# Exploring mutations in a minibinder for PurQ

The target is phosphoribosylformylglycinamidine synthase subunit PurQ.

Target sequence: MKFAVLVFPGSNCDRDMFNAAIKSGVEAEYVDYRETSLSGFDGVLIPGGFSFGDYLRSGAMASVAPIISEVKRLAAEGKPVLGVCNGFQILTEIGLLPGALLHNDSHLFISRNEELEIVNNQTAFTNLYEQGEKVIYPVAHGEGHYYCTDEIYQQLKANNQIILKYVNNPNGSYDDIAGIVNEKGNVCGMMPHPERALETLLGTDSGVKLFEAMVKSWREQHV

Starting binder: QRYDFTKEELEELMDLMFEAYQRFEALVDEKYGGNPTEEEEEALYERLQEILIEVFEEFVRRR

Backbone model:
């Protein structure tokens, strides 16, 4: 199994994403946003890092990133795609996930560990967690407010697409939503950083099981 | 606040930002060896944001 770790200008969590893949026992390579092929990759990790909310949206960056068409192709093939923070914003902007992430006009940047609840443990990203398990992931964002219409929300609930909720909502996200999957369950977006939750000596190790679940799910499909 | 760029302008801007990002990453690796503290990471993120905003503002000024 081999993960592509995408690199955009201002990525600062790409190294953490790479290390998370290696720690879960699979290969990883960095893939520059200007590359045109994801052939040979079994999954895609889209790290966070930068925000140009007042100047440039993640969607505008995606529109000029040649690699995005390959991300969509791998997603359509059922391969795992994980977007964290700005990566989640990109996934909503390109239409692989429903809803939007609102930037917090004049709000302070939030940087701290947050307690979260695994509200659906039956996905390729969560199947190593217990249902209702409390986890701790760091957050670092000024544009973390997940929004969706009531119609989209009812669809998310009906299809069990909400996987992660804030215990103490830090950003106003609709219904405390911290992370979702698409209908197929292979595209996951979240605002908290599981790739920065790999070791208890550095804070928390709650994020290890998310990356291991992705590997387990891939192995089960390739028996 | 938001600008209406052509695809070619966005491509050029992203290239300029990526060049600045690469130079910043090289400086960070030289100074911190890839192991900054949590406080240093926060300051580095703020500094990178300033640099990329400056690249953006200069790009706009020349257009």
């Amino acid at each position: 199994m081999k993960f592509a770790v995408l690199v955009f200008p201002g990525s600062n969590c790409d190294r953490d994403m790479f290390n998370a893949a290696i720690k879960s026992g699979v290969e990883a390579e960095y893939v520059d946003y200007r590359e045109t092929s994801l052939s040979g990759f079994d999954g895609v990790l889209i790290p966070g890092g930068f925000s140009f909310g007042d100047y440039l949206r993640s969607g505008a960056m995606a529109s000029v990133a040649p690699i995005i068409s390959e991300v969509k192709r791998l997603a359509a093939e059922g391969k795992p795609v994980l977007g964290v923070c700005n990566g989640f914003q990109i996934l909503t902007e390109i239409g692989l996930l429903p809803g939007a992430l609102l930037h917090n006009d004049s709000h302070l940047f939030i940087s701290r560990n947050e307690e979260l609840e695994i509200v659906n443990n039956q996905t390729a990203f969560t199947n190593l967690y217990e249902q209702g398990e409390k986890v701790i992931y760091p957050v670092a964002h000024g544009e973390g407010h997940y929004y969706c219409t009531d119609e989209i929300y009812q669809q998310l609930k009906a299809n069990n697409q909400i996987i992660l909720k804030y215990v103490n909502n830090p950003n106003g996200s609709y219904d405390d939503i911290a992370g979702i999957v698409n209908e197929k369950g292979n595209v996951c977006g979240m605002m908290p950083h599981p790739e920065r939750a790999l070791e208890t000596l550095l804070g928390t190790d709650s994020g290890v099981k998310l990356f291991e679940a992705m590997v387990k799910s891939w192995r089960e499909q390739h028996v | 606040q938001r600008y209406d760029f052509t695809k070619e302008e966005l491509e050029e801007l992203m290239d300029l930002m990526f060049e600045a990002y690469q130079r910043f990453e090289a400086l960070v690796d030289e100074k911190y060896g890839g192991n900054p503290t949590e406080e240093e990471e926060e300051a580095l993120y703020e500094r990178l944001q300033e640099i990329l905003i400056e690249v953006f503002e200069e790009f706009v000024r020349r257009r």

Nothing here is measured in an assay: all structures and effects on binding are computed predictions.

## Step 1: E11Y

Weaker or stronger: the binder with E11Y?

Prediction: Weaker. In the starting design, our baseline, E11 on the first helix rests against target V64. With tyrosine, the binder has no reliably modelled placement, so contacts cannot explain the loss. E11 stays.

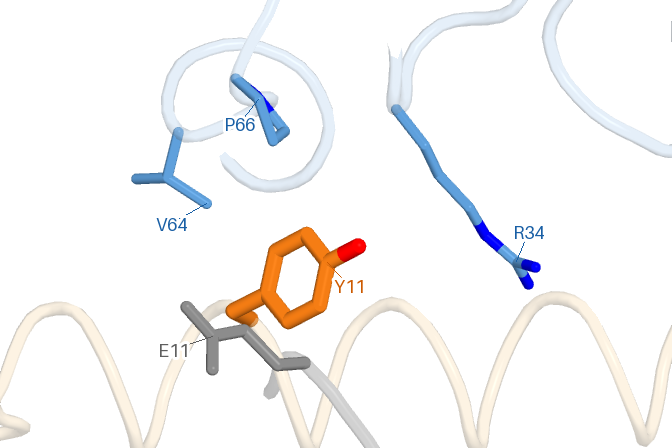
E11Y near target R34, V64 and P66, with the old side chain gray, the new one orange and target residues blue. The close-ups each come from a single predicted structure, whose polar contacts are dashed; only those that persist from model to model count as bonds in the text.

## Step 2: E41W

With E41W, does the binder become less sticky toward the target?

Prediction: Yes, less sticky. E41, on the binder's second helix, forms a salt bridge with target R196, which neutral tryptophan cannot do. That may matter, but the variant's position on PurQ is too uncertain to tell. The baseline stands.

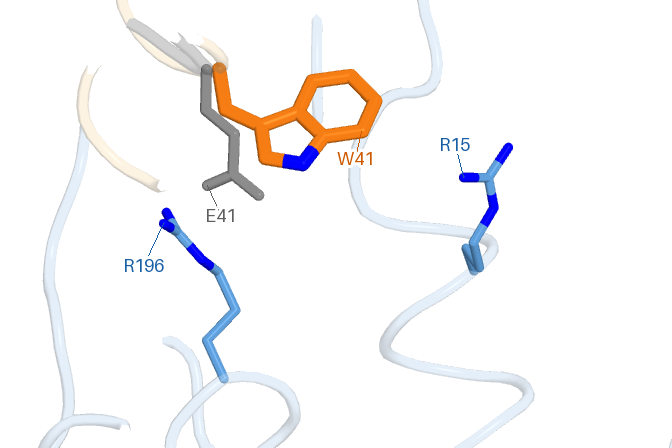
E41W overlaid on the baseline's pose, with target R15 and R196.

## Step 3: F18W

What would you expect if F18W were applied to the binder?

Prediction: Expect much stronger binding. Both rings, projecting from the first helix, meet target V7, F8, P9, D32, Y33 and R34, but the larger tryptophan probably fills this patch better. Binder R2, K7 and M14 also gain contacts with target Y55, V64 and A65, respectively. F18W joins the baseline.

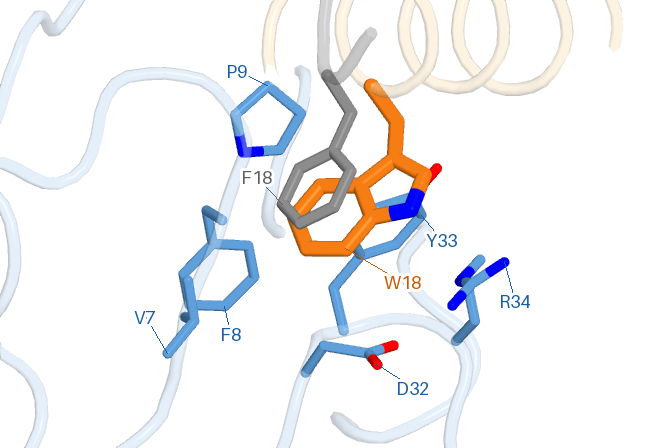
F18W among target V7, F8, P9, D32, Y33 and R34.

## Step 4: F56Y

Does F56Y turn this into a better or a worse binder?

Prediction: Neither; it stays comparable. On the second helix, F56 lies against target Y55 and L56. Tyrosine keeps the Y55 contact and hydrogen bonds to its backbone, but leaves L56, while binder R2 loses interactions with target G53, Y55 and E143. Gains and losses may cancel, and the mutation is not kept.

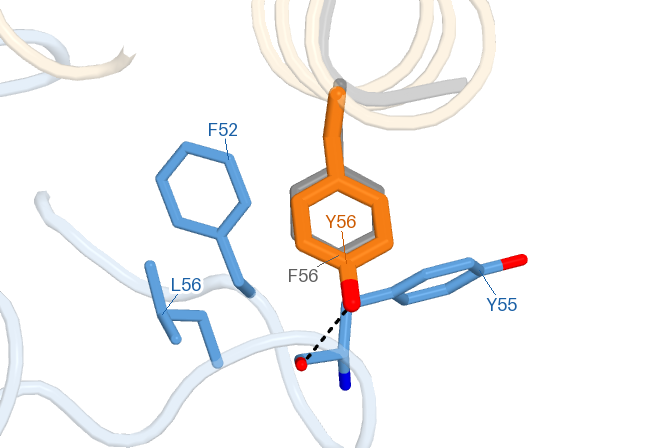
F56Y beside target F52, Y55 and L56.

## Step 5: R2F

Quick question: does R2F make the binder bind better?

Prediction: No, binding stays about the same. Loop residue R2 hydrogen bonds to the backbone of target G53, pairs with E143 and touches Y55, L56 and R57. Phenylalanine instead leans on target D54, Y55 and R57, suggesting that arginine's polar links are replaceable. R2 stays.

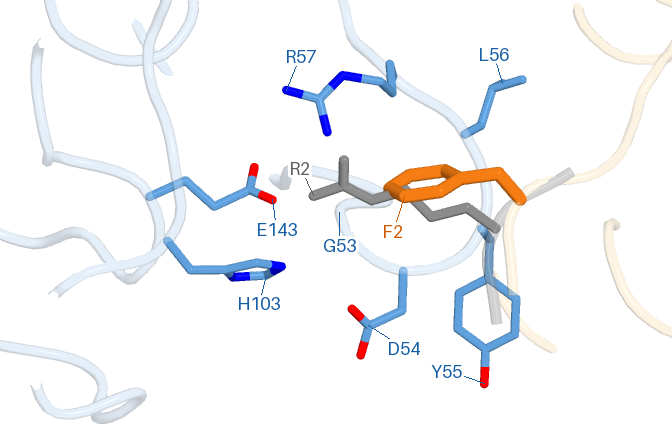
R2F with nearby target residues, including D54, Y55, R57 and E143.

## Step 6: Y21Q+F56I

Weaker or stronger: the binder with Y21Q+F56I?

Prediction: Stronger. On the first helix, Y21 covers target V7, P9 and G10 and hydrogen bonds to the S11 backbone; glutamine trades these for a bond to the G10 backbone. Binder I56 keeps target Y55 and L56 and adds F52, plausibly a snugger hydrophobic fit. Neither mutation can be credited alone, and both enter the baseline.

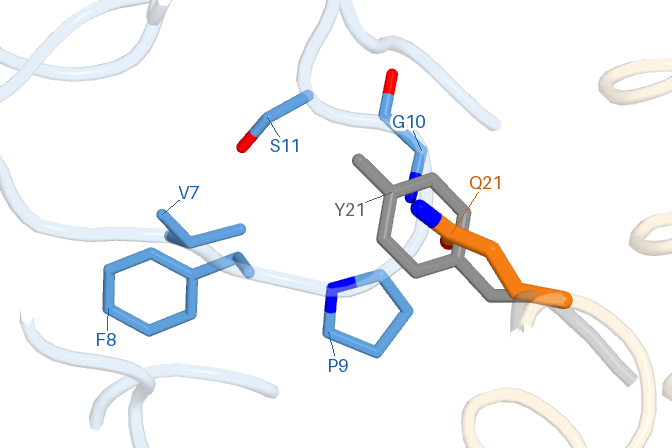
Y21Q beside target V7, F8, P9, G10 and S11.

## Step 7: L13F

Does the L13F variant become less sticky toward PurQ?

Prediction: Yes, far less sticky. L13, on the first helix, only grazes target L56. Phenylalanine presses against both L56 and M61, while binder M17 loses its contact with target L56. The ring may crowd a well-fitted region, though the contacts hardly explain so large a drop. L13 stays.

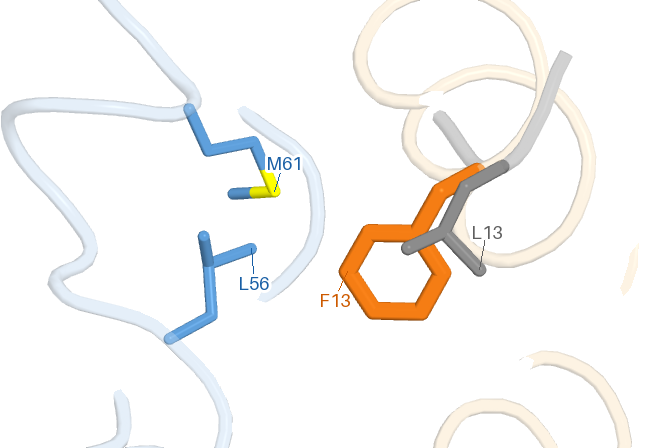
L13F with target L56 and M61.

## Step 8: Q21V

What would you expect from applying Q21V?

Prediction: Expect weaker binding, likely. Binder Q21 hydrogen bonds to the backbone of target G10, whereas valine just touches P9. This target loop seems to prefer a side chain long and polar enough to bond with its backbone. Q21 remains.

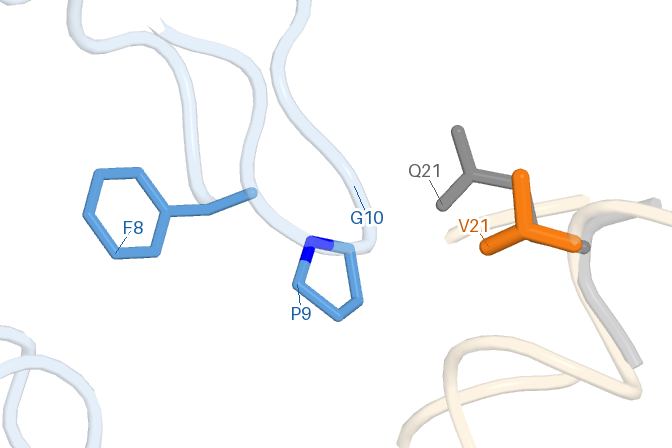
Q21V near target F8, P9 and G10.

## Step 9: E11L

Would you judge that E11L makes a better or a worse binder?

Prediction: A better binder. Like glutamate, leucine contacts target V64, but its nonpolar side chain probably suits valine better; the earlier tyrosine may have been too bulky. Binder L10 shifts from target A60 to M61, while binder L13 and M14 pick up target L56 and A65. E11L is carried forward.

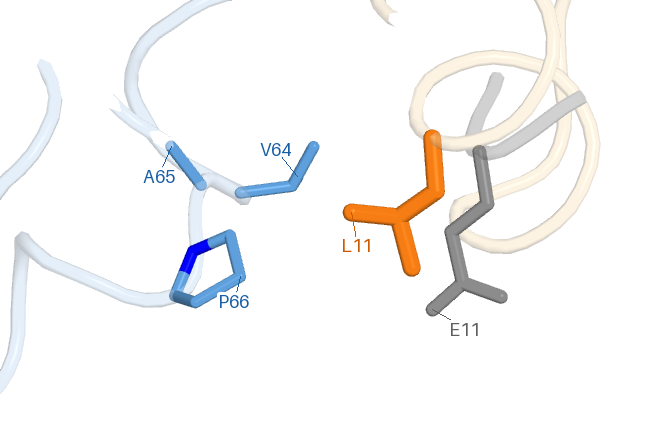
E11L beside target V64, A65 and P66.

## Step 10: R2K+I56A

Does R2K+I56A make the binder bind the target better?

Prediction: No, it binds worse. Lysine retains contact with target D54 and adds a backbone hydrogen bond there, but alanine loses isoleucine's hold on target F52 and L56. Lost hydrophobic packing is a plausible cause, although the two mutations are not separated. Neither is kept.

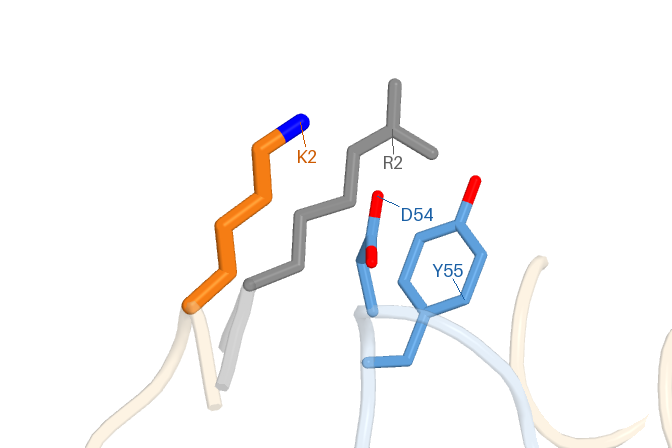
R2K beside target D54 and Y55.

## Step 11: Y45R+L48I

Weaker or stronger: the binder with Y45R+L48I?

Prediction: Neither. Both second-helix positions still touch target F50, which may be enough, although position 45 lets go of target N12 and binder L52 loses target F50. The baseline is unchanged.

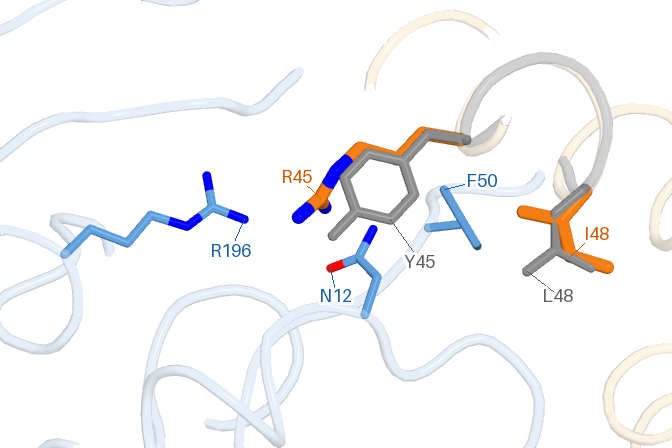
Y45R+L48I with target N12, F50 and R196.

## Step 12: W18N

With W18N, does the binder become less sticky?

Prediction: Yes, much less sticky. Of the broad target patch under tryptophan, small, polar asparagine reaches only Y33. Binder L13 and M17 also lose target L56, and binder Q21 loses a bond to target S11, suggesting that the large ring helps seat the whole helix. W18 stays.

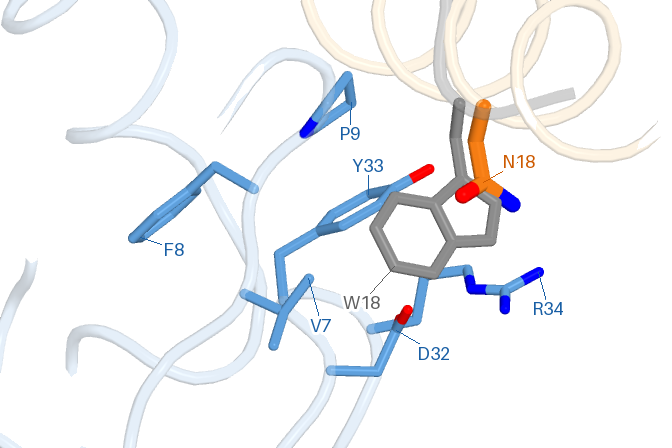
W18N among target V7, F8, P9, D32, Y33 and R34.

## Step 13: Q1M

What would you expect if the binder carried Q1M?

Prediction: Expect roughly unchanged binding. Q1 merely brushes target D54, while methionine lies against target L56, R57 and A60. The extra contact brings no clear benefit, perhaps because a chain end is mobile. The baseline keeps Q1.

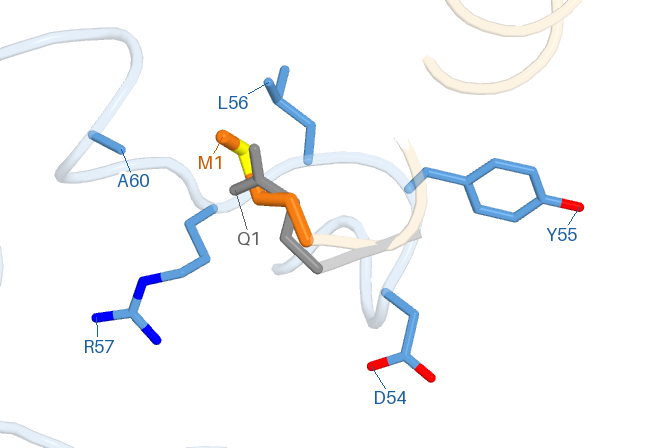
Q1M near target D54, Y55, L56, R57 and A60.

## Step 14: F5V

Does F5V give a better or a worse binder?

Prediction: A worse binder. F5, in the binder's opening loop, reaches target L56. Valine, apparently too short, makes no lasting contact with PurQ, and binder M17 loses target L56 too. F5 is retained.

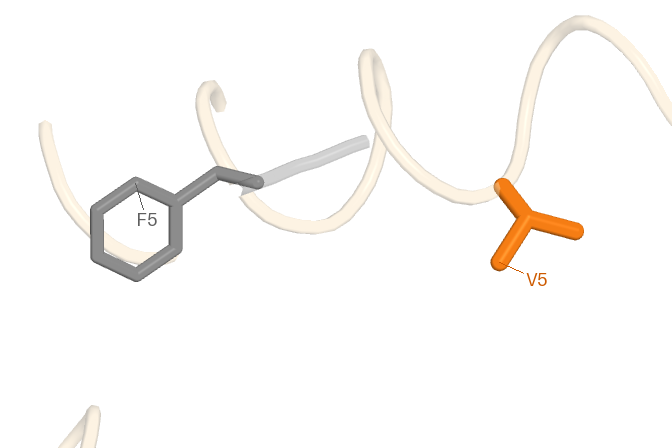
F5V, with the baseline overlaid on the new pose and no target residue close enough to draw.

## Step 15: L10I

Quick question: does L10I improve binding?

Prediction: No, it binds worse. On the first helix, isoleucine keeps leucine's contacts with target M61 and V64 and adds A60. However, binder M14 loses target V64 and A65, and binder I53 loses target Y55. Branching nearer the backbone may disturb the surrounding fit. L10 stays.

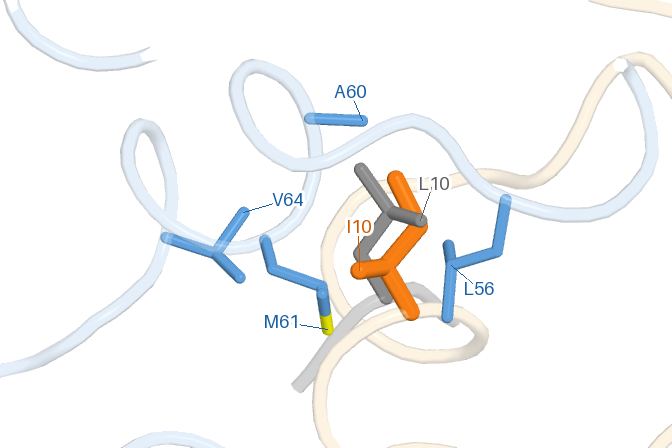
L10I with target L56, A60, M61 and V64.

## Step 16: L11V+D15P

Weaker or stronger: the binder with L11V+D15P?

Prediction: Neither. Valine preserves the nonpolar contact with target V64. Proline only skims target Y33, and the hydrogen bonds to it from binder D15 and the M14 backbone disappear. Proline also tends to strain helices, so the contacts leave this tolerance unexplained. The pair is not adopted.

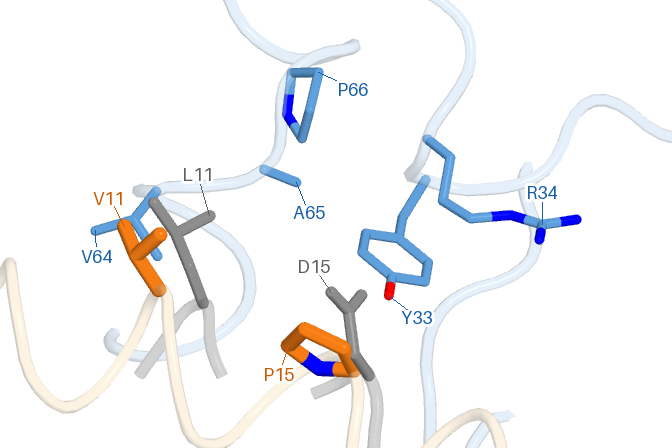
L11V+D15P near target Y33, R34, V64, A65 and P66.

## What PurQ wants from a binder

The best design overall carries E11L+F18W+Y21Q+F56I and is predicted to bind far better than the start, with a confidently modelled interface.

Final sequence: QRYDFTKEELLELMDLMWEAQQRFEALVDEKYGGNPTEEEEEALYERLQEILIEVIEEFVRRR

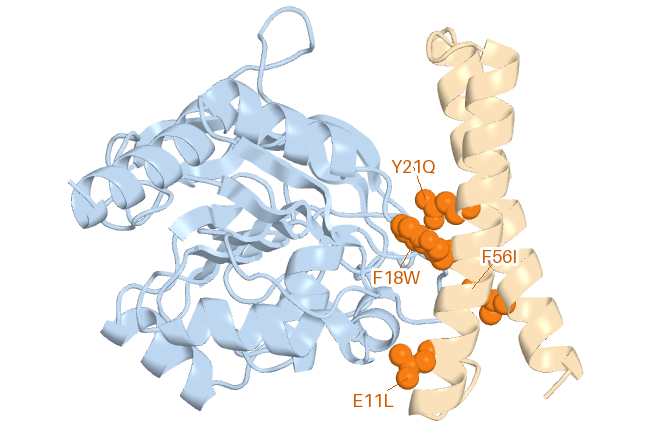
The final complex, with the target pale blue, the binder pale orange and the mutated side chains as orange spheres.

Above all, the predictions favor tryptophan at binder position 18, spanning target V7 to P9 and D32 to R34. They also favor leucine at 10 and a modest aliphatic side chain at 11 against target V64, with binder M14 and M17 covering target P9 and M61. Position 21 seems to want a polar group that reaches the backbone of target G10 and S11.

Along the target loop from F50 to L56, the favored design supplies hydrophobic packing, including phenylalanine at binder position 5 and isoleucine at 56. Binder positions 1, 2, 45 and 48 appear more forgiving.

The predictions argue against aromatic bulk at binder positions 11, 13 and 41, isoleucine at 10, valine at 21, and small side chains at 5, 18 and possibly 56.